# Changing a nanobody against an Acinetobacter surface-adhesin protein E-like domain

The target is a surface-adhesin protein E-like domain-containing protein from Acinetobacter.

Target sequence: MFKKLLLSLLVAVPVIAQAEWLELLTDNEYTSYIDPERTVSTSPSLQQAETWIKMVIHTDLSKDGLSVGDHKMVKFKFKCNSNEMGLAAMYFYKKTGQMIDSYVPSYVDYEAVIPESKGEMVTYVVCDSLYGEHQE

Starting nanobody, numbered sequentially along the chain: QVQLQESGGGLVQPGGSLRLSCAASGFTLSKKNMYWVRQAPEKGLEWVSTITKDGSKIYYKDSVKGRFTVSRDNAKNTLYLQMNSLKPEDAAQYYCARALLAKGGSGYRGQGTQVTVSS

Here is the predicted structure of the unmutated complex.
């Protein structure tokens, strides 16, 4: 009885579940994040998926009116069976949270994922998480 | 039951080295893509590296490339992270995980091991 109560208390205490953005990539201008809660299957039988990537400016190299802390939200779609991805939408935000622009193409132009690209790593993580061989 | 247990953290001076271990039980580690992630105090979770299930591809975050090396011992069902040339910005709780994008996260990574880098 006492051992089971102690084990139950220990199990209940240590879990800090963080349903938050995961930092994936940092290049010379952006830090890019992915959200597990927004990474979803759109067609299980065709192994299709989508996710959102948050790209936050950490170094303002472009001098195009965006500044450090501003971000864009980029929706990508994936065909995991054929290793293809495409841009579905892009939204631009000031660090205050104000949306200032958007780009939503009329169709998703799927292209083959380029080996050793940032797109390959994103595609791999999304497709493995949803459709990986050892998903149980 | 699936479990991951990280070890090998500690205090090290800048430029020093540590080797982290991740012992897996309840599944065959070599049949899963495996991940290292870290979390610094008051920061979000950060991806560090990936090793694919067949070992053919290993990916590193640019800031650790050339300093960190992932390896796997299939006989011991154990994943390793060799960390060299450690910097203060590498100080974090380090976790191994069998999925990066699992909701909730707790079922797919261990309790972590602390790496502290101080002069």
């Amino acid at each position: 009885m006492f051992k089971k109560l102690l084990l139950s208390l220990l199990v209940a205490v240590p879990v800090i579940a963080q349903a938050e953005w995961l930092e994936l990539l940092t290049d010379n201008e952006y830090t890019s994040y992915i959200d597990p809660e927004r990474t979803v299957s759109t067609s299980p039988s065709l192994q299709q998926a989508e996710t959102w990537i948050k790209m936050v400016i950490h170094t303002d190299l472009s001098k195009d009116g965006l500044s450090v802390g501003d971000h864009k939200m980029v929706k990508f779609k994936f065909k995991c069976n054929s290793n293809e991805m495409g841009l579905a939408a892009m939204y631009f935000y000031k660090k205050t949270g104000q949306m200032i622009d958007s780009y939503v193409p009329s169709y998703v132009d799927y292209e083959a994922v380029i080996p050793e690209s940032k797109g390959e790593m994103v595609t791999y993580v999304v497709c493995d998480s949803l459709y990986g061989e050892h998903q149980e | 039951q699936v479990q991951l247990q990280e070890s090998g953290g500690g205090l090290v001076q800048p430029g020093g080295s540590l080797r982290l271990s991740c012992a897996a039980s309840g599944f065959t580690l070599s049949k899963k893509n495996m991940y290292w992630v870290r979390q610094a105090p008051e920061k979000g979770l950060e991806w560090v590296s990936t090793i694919t299930k067949d070992g053919s591809k290993i990916y590193y975050k640019d800031s650790v490339k050339g300093r960190f090396t992932v390896s796997r011992d299939n006989a011991k069902n154990t994943l390793y992270l060799q960390m060299n040339s450690l910097k203060p910005e590498d100080a974090a709780q380090y976790y191994c995980a069998r999925a990066l994008l699992a909701k909730g996260g707790s079922g797919y990574r261990g309790q972590g091991t602390q790496v502290t880098v101080s002069s």

All structures here are modelled, and every effect on binding is computed from them rather than measured.

## S to K at position 30 and K to R at position 32

In the binder's CDR1, S30 has no lasting target contact, while K32 grazes target H134, Q135 and E136. Do these changes strengthen the predicted hold?

Prediction: No, binding stays roughly where it was, and the starting design remains the running best. K30 finds no partner and R32 only brushes target G132 and E133, so neither seems to add much.

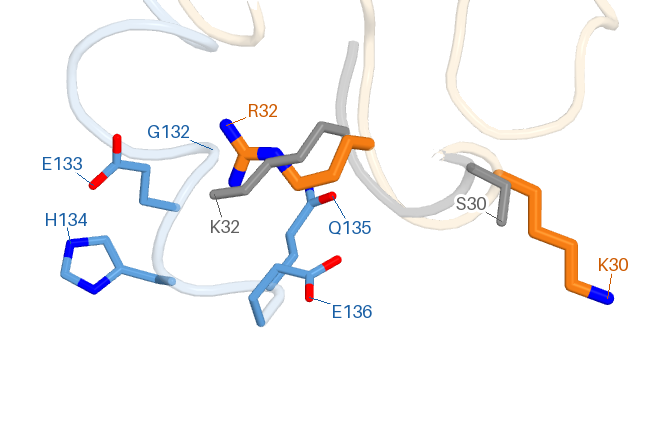
K to R at position 32 and S to K at position 30, with old side chains gray, new ones orange and target G132 to E136 blue. These views use one predicted model apiece and draw its polar contacts as dashes; the discussion ignores those that don't recur across predictions.

## K to H at position 32

If H replaces binder K32, which skims target H134 to E136, is the binder expected to hold on any differently?

Prediction: Not really, and K32 stays. H32 rests against target E133 and hydrogen bonds to its backbone, and binder R98 does likewise with target H134. These added contacts bring no clear advantage.

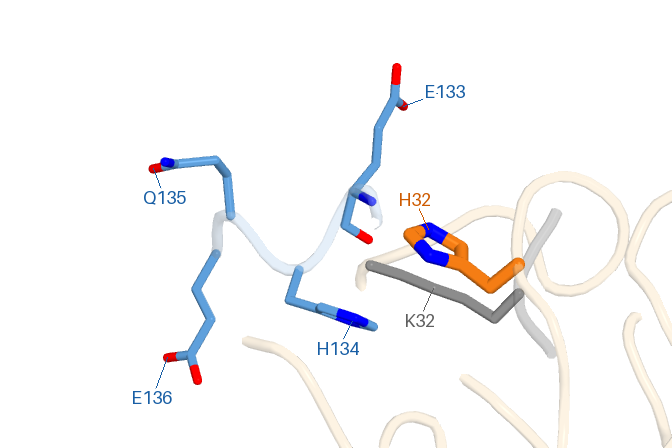
K to H at position 32, with target E133 to E136.

## K to R at position 31 and K to H at position 53

Binder K31 in CDR1 grazes target H134, and K53 in CDR2 forms a salt bridge with target E133. Is this design predicted to bind better than the running best?

Prediction: Yes, it is the better binder and becomes the running best. R31 only brushes target E133 and H53 has no lasting contact, but the backbone of binder L101 gains a hydrogen bond to target S129. Better seating of CDR3 may outweigh the lost salt bridge, though neither change can be credited alone.

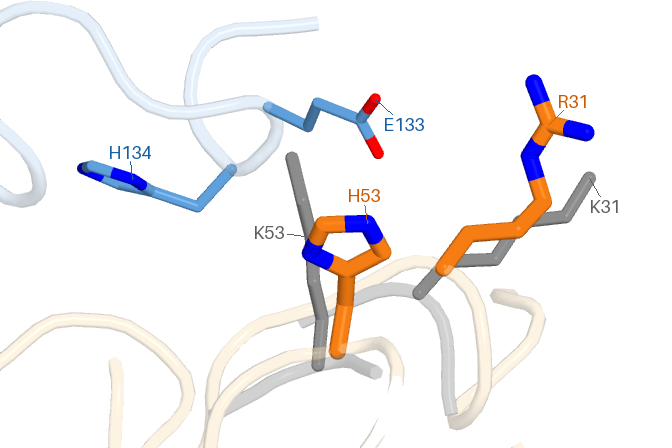
K to R at position 31 and K to H at position 53, with target E133 and H134.

## L to F at position 101

Binder L101 in CDR3 nestles among target I34, P36, T39, V125, V126 and S129. Is an aromatic ring here bad news for predicted binding?

Prediction: Yes, it is bad news, and L101 stays. F101 keeps most of these neighbours but loses target V126 and the backbone hydrogen bond to S129. This largely hydrophobic pocket probably fits a branched leucine better than a broad, flat ring.

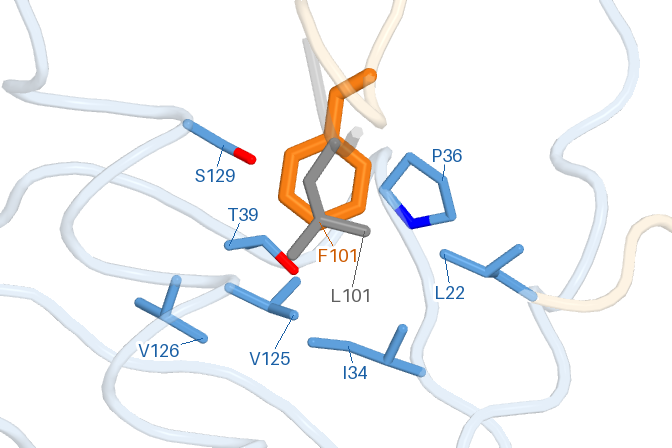
L to F at position 101, with target I34, P36, T39, V125, V126 and S129.

## R to M at position 98

Binder R98 in CDR3 makes no consistent contact with the target. What does an uncharged M do to modelled binding?

Prediction: Nothing notable, and R98 stays. M98 also finds no partner, suggesting that the charge matters little. Binder L101 loses its contact with target V126 and its hydrogen bond to S129, without an evident cost.

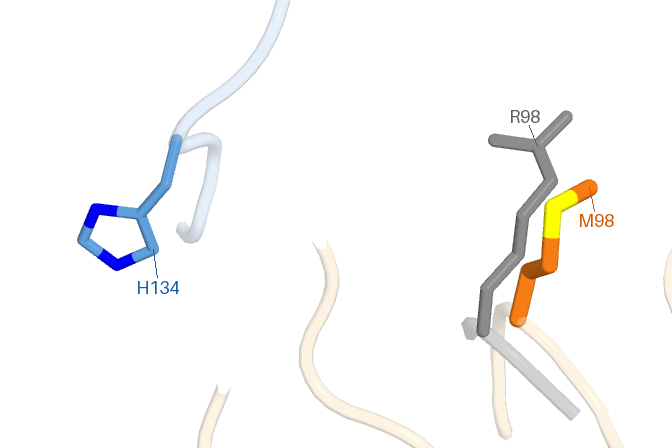
R to M at position 98, with target H134.

## K to L at position 32

In the running best, binder K32 lies against target H134. Is a design with hydrophobic L here expected to bind at least as well?

Prediction: Yes, it matches the running best without replacing it. L32 leans on target E133 and H134, and binder R31 gains a salt bridge to E133. A positive charge at position 32 appears dispensable.

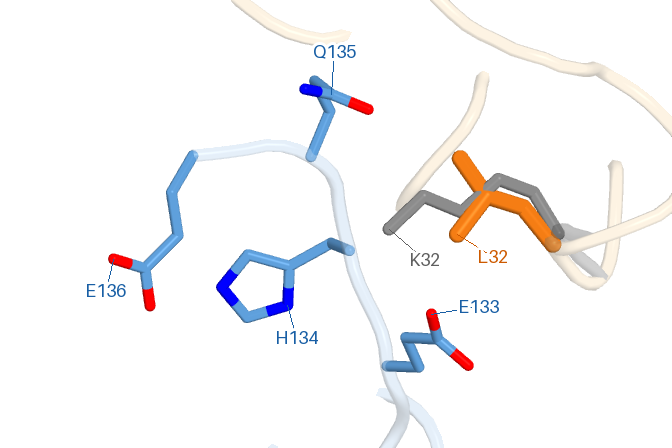
K to L at position 32, with target E133 to E136.

## Y to E at position 35 and R to A at position 98

Binder Y35 in CDR1 hydrogen bonds to target D128, while binder R98 has no regular partner. Do these changes strengthen the predicted hold?

Prediction: No, binding gets far weaker, and both are dropped. The binder cannot be placed reliably, so its new contacts are unknown. A plausible cause is that E35 replaces a hydrogen bond donor with a negative charge near acidic target D128. The tolerance of M at position 98 supports this reading, but does not rule out A98.

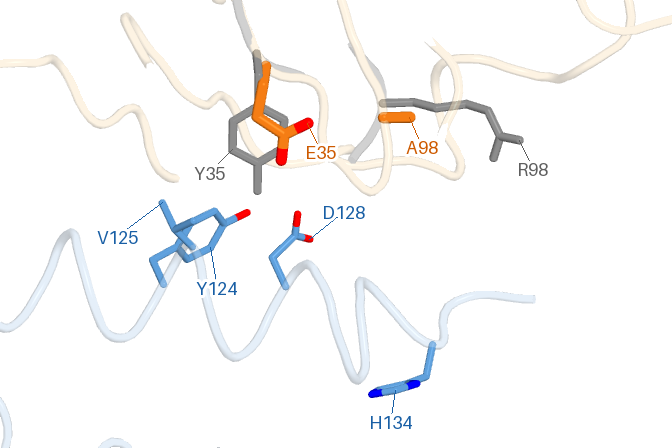
Y to E at position 35 and R to A at position 98, with target Y124, V125, D128 and H134.

## R to A at position 31 and R to G at position 98

Binder R31 grazes target E133, and binder R98 has no lasting contact. With both arginines gone, is the modelled hold any different?

Prediction: Not really, so the running best stands. A31 meets target E136, G98 stays out of contact, and binder L101 loses touch with target V126. Neither arginine seems essential.

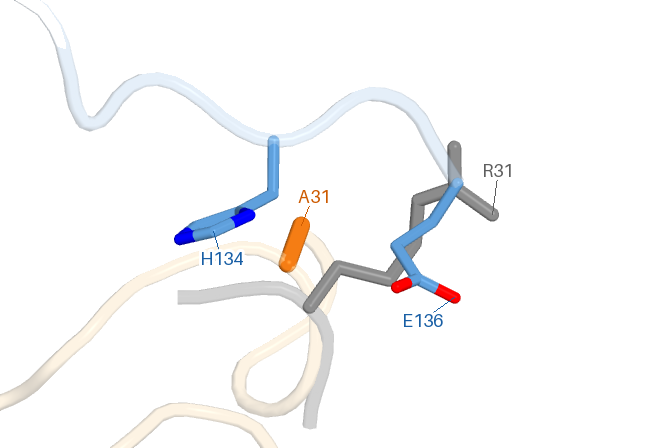
R to A at position 31, with the old binder laid onto the new pose and target H134 and E136 drawn.

## K to Y at position 103

Binder K103 in CDR3 lies against target E37. Is the Y version predicted to be a better binder than the running best?

Prediction: No, it is a far poorer binder, and K103 stays. Y103 rests on target P36 instead of E37. A flexible, positive side chain probably suits this acidic loop better than a bulky ring, although the contacts hardly explain so large a loss.

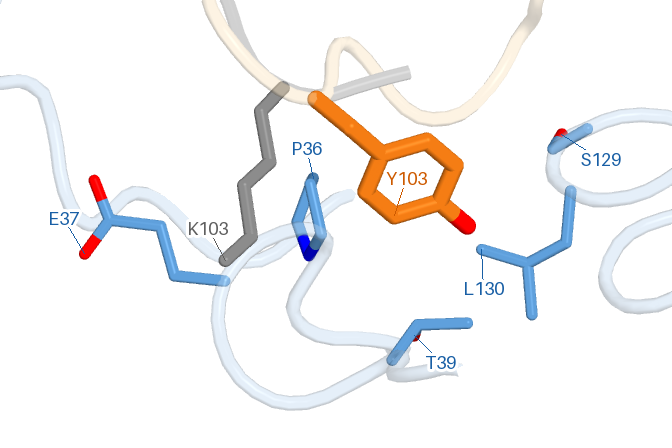
K to Y at position 103, with target P36, E37, T39, S129 and L130.

## A to G at position 99

Binder A99 in CDR3 has no lasting target contact. Is removing its methyl group bad news for predicted binding?

Prediction: No, it is neither good nor bad, and A99 stays. G99 merely brushes target S129. The methyl group apparently contributes little to the interface.

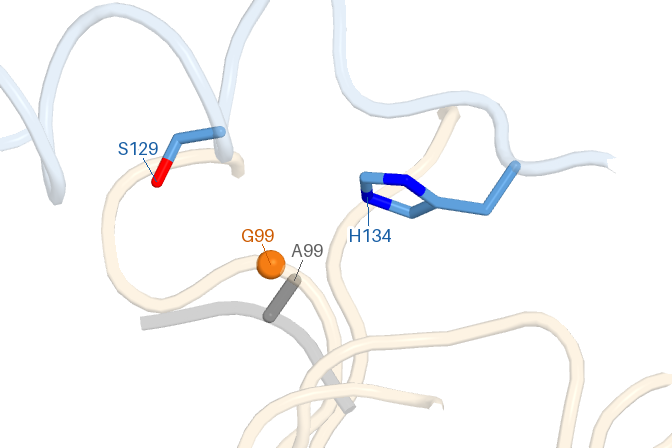
A to G at position 99, with target S129 and H134.

## N to V at position 33 and T to M at position 52

Binder N33 in CDR1 hydrogen bonds to Y124 and D128 on a target helix, and binder T52 in CDR2 grazes Y124. What do these changes do to computed binding?

Prediction: They weaken it, and neither is kept. V33 still touches target D128, but its side chain cannot hydrogen bond. M52 settles against target Y124, while binder T50 loses that contact. The missing hydrogen bonds, crowding by methionine, or both could be responsible.

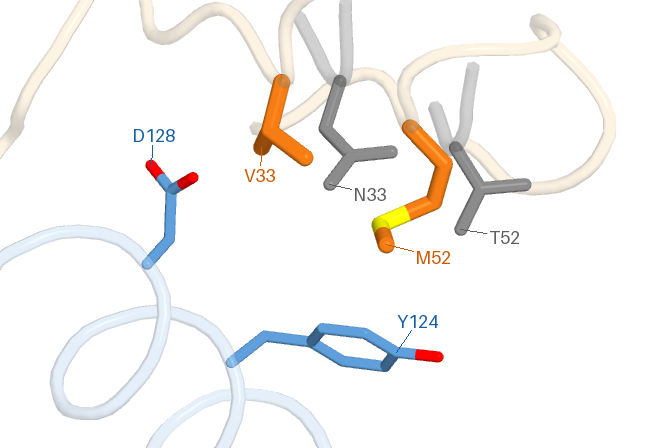
N to V at position 33 and T to M at position 52, with target Y124 and D128.

## L to P at position 101

Binder L101 fills the pocket around target I34, V125 and V126, with its backbone hydrogen bonded to target S129. Is a design with P expected at least to equal the running best?

Prediction: No, it falls short, and L101 stays. P101 touches only target P36, and binder K103 loses target E37. Binder H53 and L100 gain hydrogen bonds to target H134 and S129 respectively, and binder A102 meets target T39. These gains apparently cannot offset a pocket that the short, rigid proline leaves unfilled.

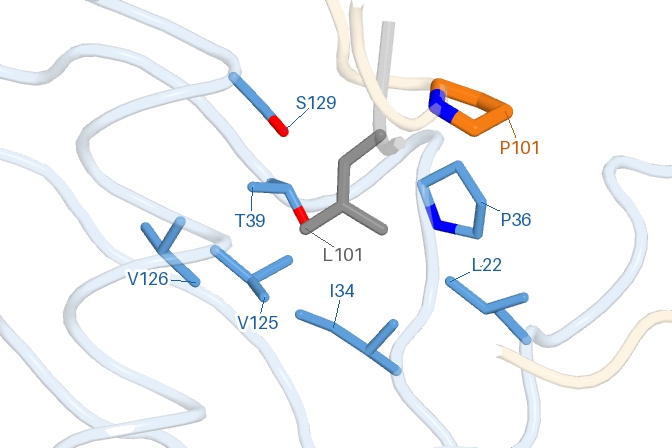
L to P at position 101, with target I34, P36, T39, V125, V126 and S129.

## K to L at position 32 and Y to D at position 59

Binder K32 rests on target H134, and binder Y59 in CDR2 lightly touches target E120 and M121. Do these changes tighten the predicted hold?

Prediction: No, binding gets far weaker, and the running best stands. No trustworthy bound arrangement emerges. Since L32 alone makes little difference, suspicion falls on D59, which removes an aromatic ring and may be repelled by target E120. A light contact does not guarantee that a position is free to change.

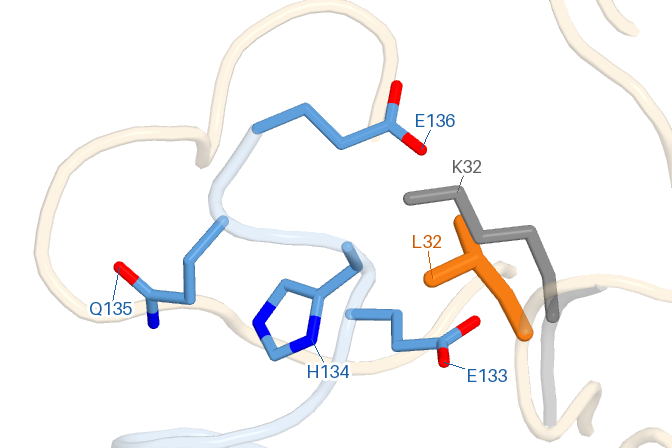
K to L at position 32, with this design laid onto the earlier pose and target E133 to E136 drawn.

## K to Q at position 32 and N to K at position 33

Binder K32 lies against target H134, while binder N33 hydrogen bonds to target Y124 and D128. With Q and K swapped in, is the binder expected to hold on differently?

Prediction: Yes, it holds far less well, and both changes are dropped. Q32 grazes target E133, and K33 hydrogen bonds to target Y124 and forms a salt bridge with D128. Binder K61 settles against target E23, but binder L101 loses target V126 and its hydrogen bond to S129. Position 32 tolerates other changes, so the long K33 may be disturbing the fit despite its salt bridge, though it is not tested alone.

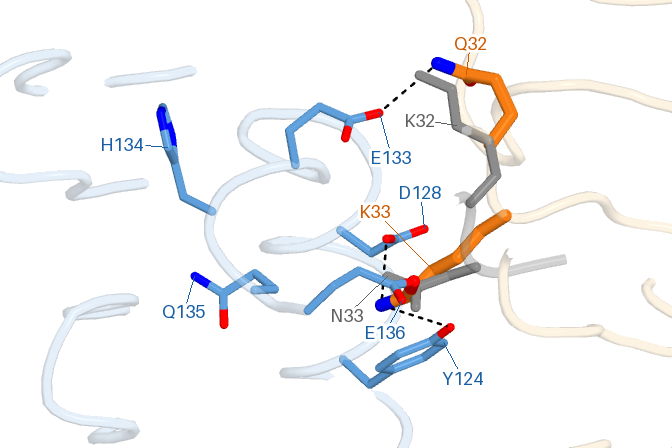
N to K at position 33 and K to Q at position 32, with target Y124, D128 and E133 to E136.

## T to S at position 52

Binder T52 makes only glancing contact with target Y124. Is the S version predicted to outdo the running best?

Prediction: Yes, it is the better binder and becomes the running best. S52 still only grazes target Y124, but binder R31 now meets target H134, and the backbone of binder G104 hydrogen bonds to target E37. The local contacts do not explain the gain. Perhaps losing a methyl group lets the loops settle more closely.

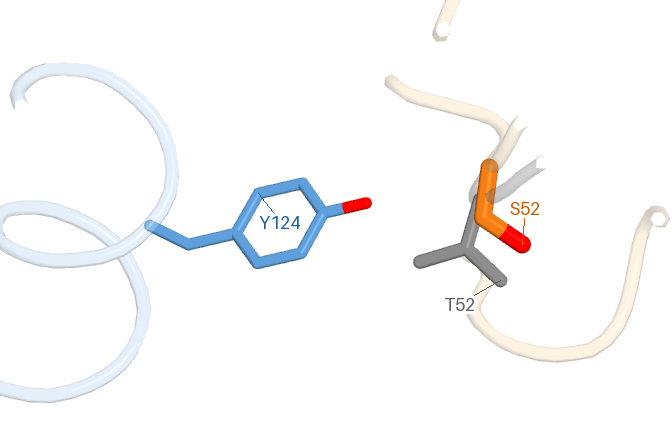
T to S at position 52, with target Y124.

## T to P at position 28 and L to R at position 101

Binder T28 in CDR1 rests on target E136, and binder L101 occupies the pocket around target I34 and V126. Are these changes bad news for modelled binding?

Prediction: Yes, they are, and neither is kept. P28 has no lasting contact, R101 only skims target P36, E37 and S129, and binder G104 loses its hydrogen bond to E37. The hydrophobic pocket probably excludes a charged side chain, though P28 may share the blame.

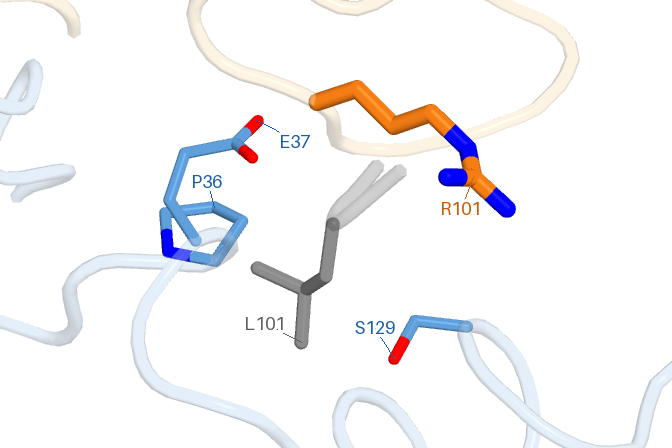
L to R at position 101, with the old binder laid onto the new pose and target P36, E37 and S129 drawn.

## K to R at position 32

In the running best, binder K32 now brushes target G132 and E133. What does R, with the same charge, do to predicted binding?

Prediction: Nothing notable, and K32 stays. R32 lies against target H134 and Q135 and hydrogen bonds to the Q135 backbone. This end of the target chain may be too mobile for contacts from position 32 to count for much.

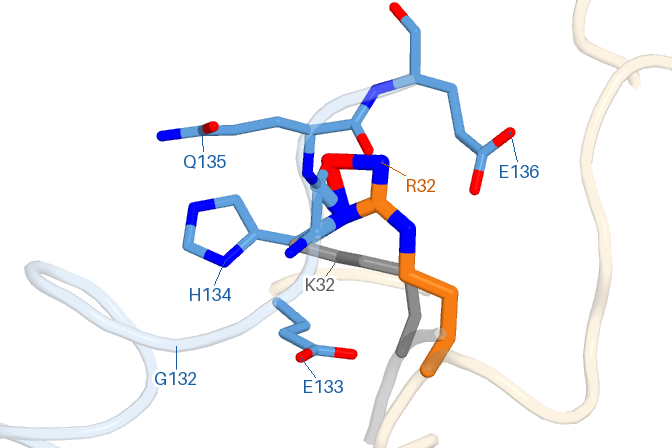
K to R at position 32, with target G132 to E136.

## A to I at position 99

Binder A99 still has no regular partner on the target. Is a design with the larger, branched I expected to be at least as good as the running best?

Prediction: Yes, it surpasses the running best and takes its place. I99 reaches target S129 and H134. Binder R31 gains a salt bridge to target E133, and binder K103 a hydrogen bond to the backbone of target T39. Isoleucine probably fills space that both A and G leave open.

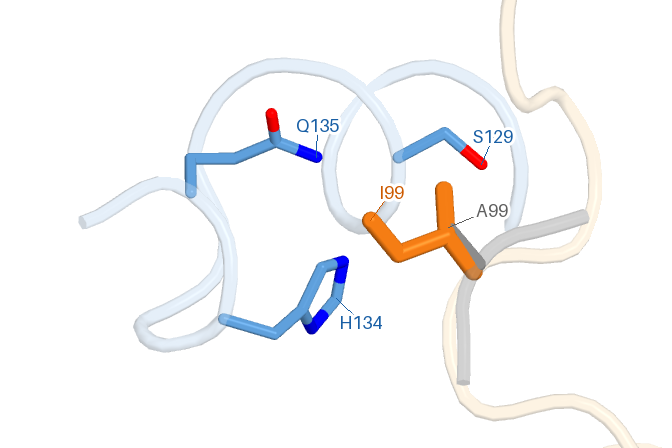
A to I at position 99, with target S129, H134 and Q135.

## What this target wants from a binder

The best design overall carries K to R at position 31, T to S at position 52, K to H at position 53 and A to I at position 99. It is predicted to bind far better than the starting nanobody, with a confidently modelled interface.

Final sequence: QVQLQESGGGLVQPGGSLRLSCAASGFTLSRKNMYWVRQAPEKGLEWVSTISHDGSKIYYKDSVKGRFTVSRDNAKNTLYLQMNSLKPEDAAQYYCARILLAKGGSGYRGQGTQVTVSS

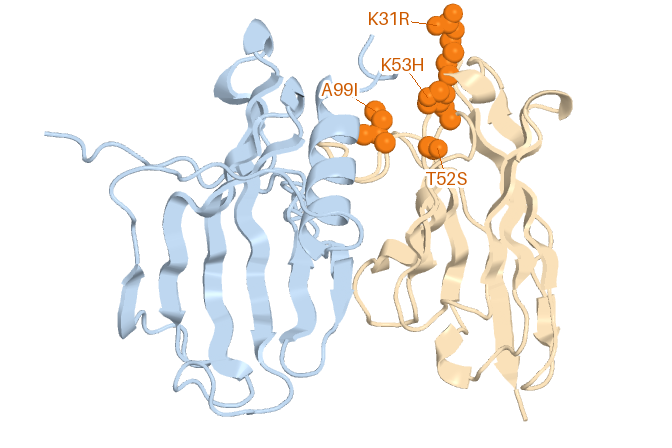
The whole final complex, with the target pale blue, the binder pale orange and the side chains that differ from the start as orange spheres.

The predictions favor branched hydrophobic side chains in the binder's CDR3. L101 fills the pocket formed by target I34, P36, T39, V125, V126 and S129, L100 covers target L22 and V125, and I99 reaches target S129 and H134. Beside target E37, they prefer the flexible, positive K103 to tyrosine.

Along the target helix, they favor binder N33 and Y35 as hydrogen bond donors to D128, a small S52 near target Y124, and an aromatic Y59 over target E120, M121 and Y124. In the binder's framework, L45 and W47 pair backbone to backbone with target E23, and K61 forms a salt bridge with it, although no design tests these positions. Binder positions 30, 31, 32 and 98 appear tolerant.

The predictions argue against F, P or R at position 101, against replacing N33 with V or K, and against acidic residues at positions 35 and 59, which face acidic target residues. Of these warnings, only those about F101 and P101 rest on single changes, and the others are inferred from pairs.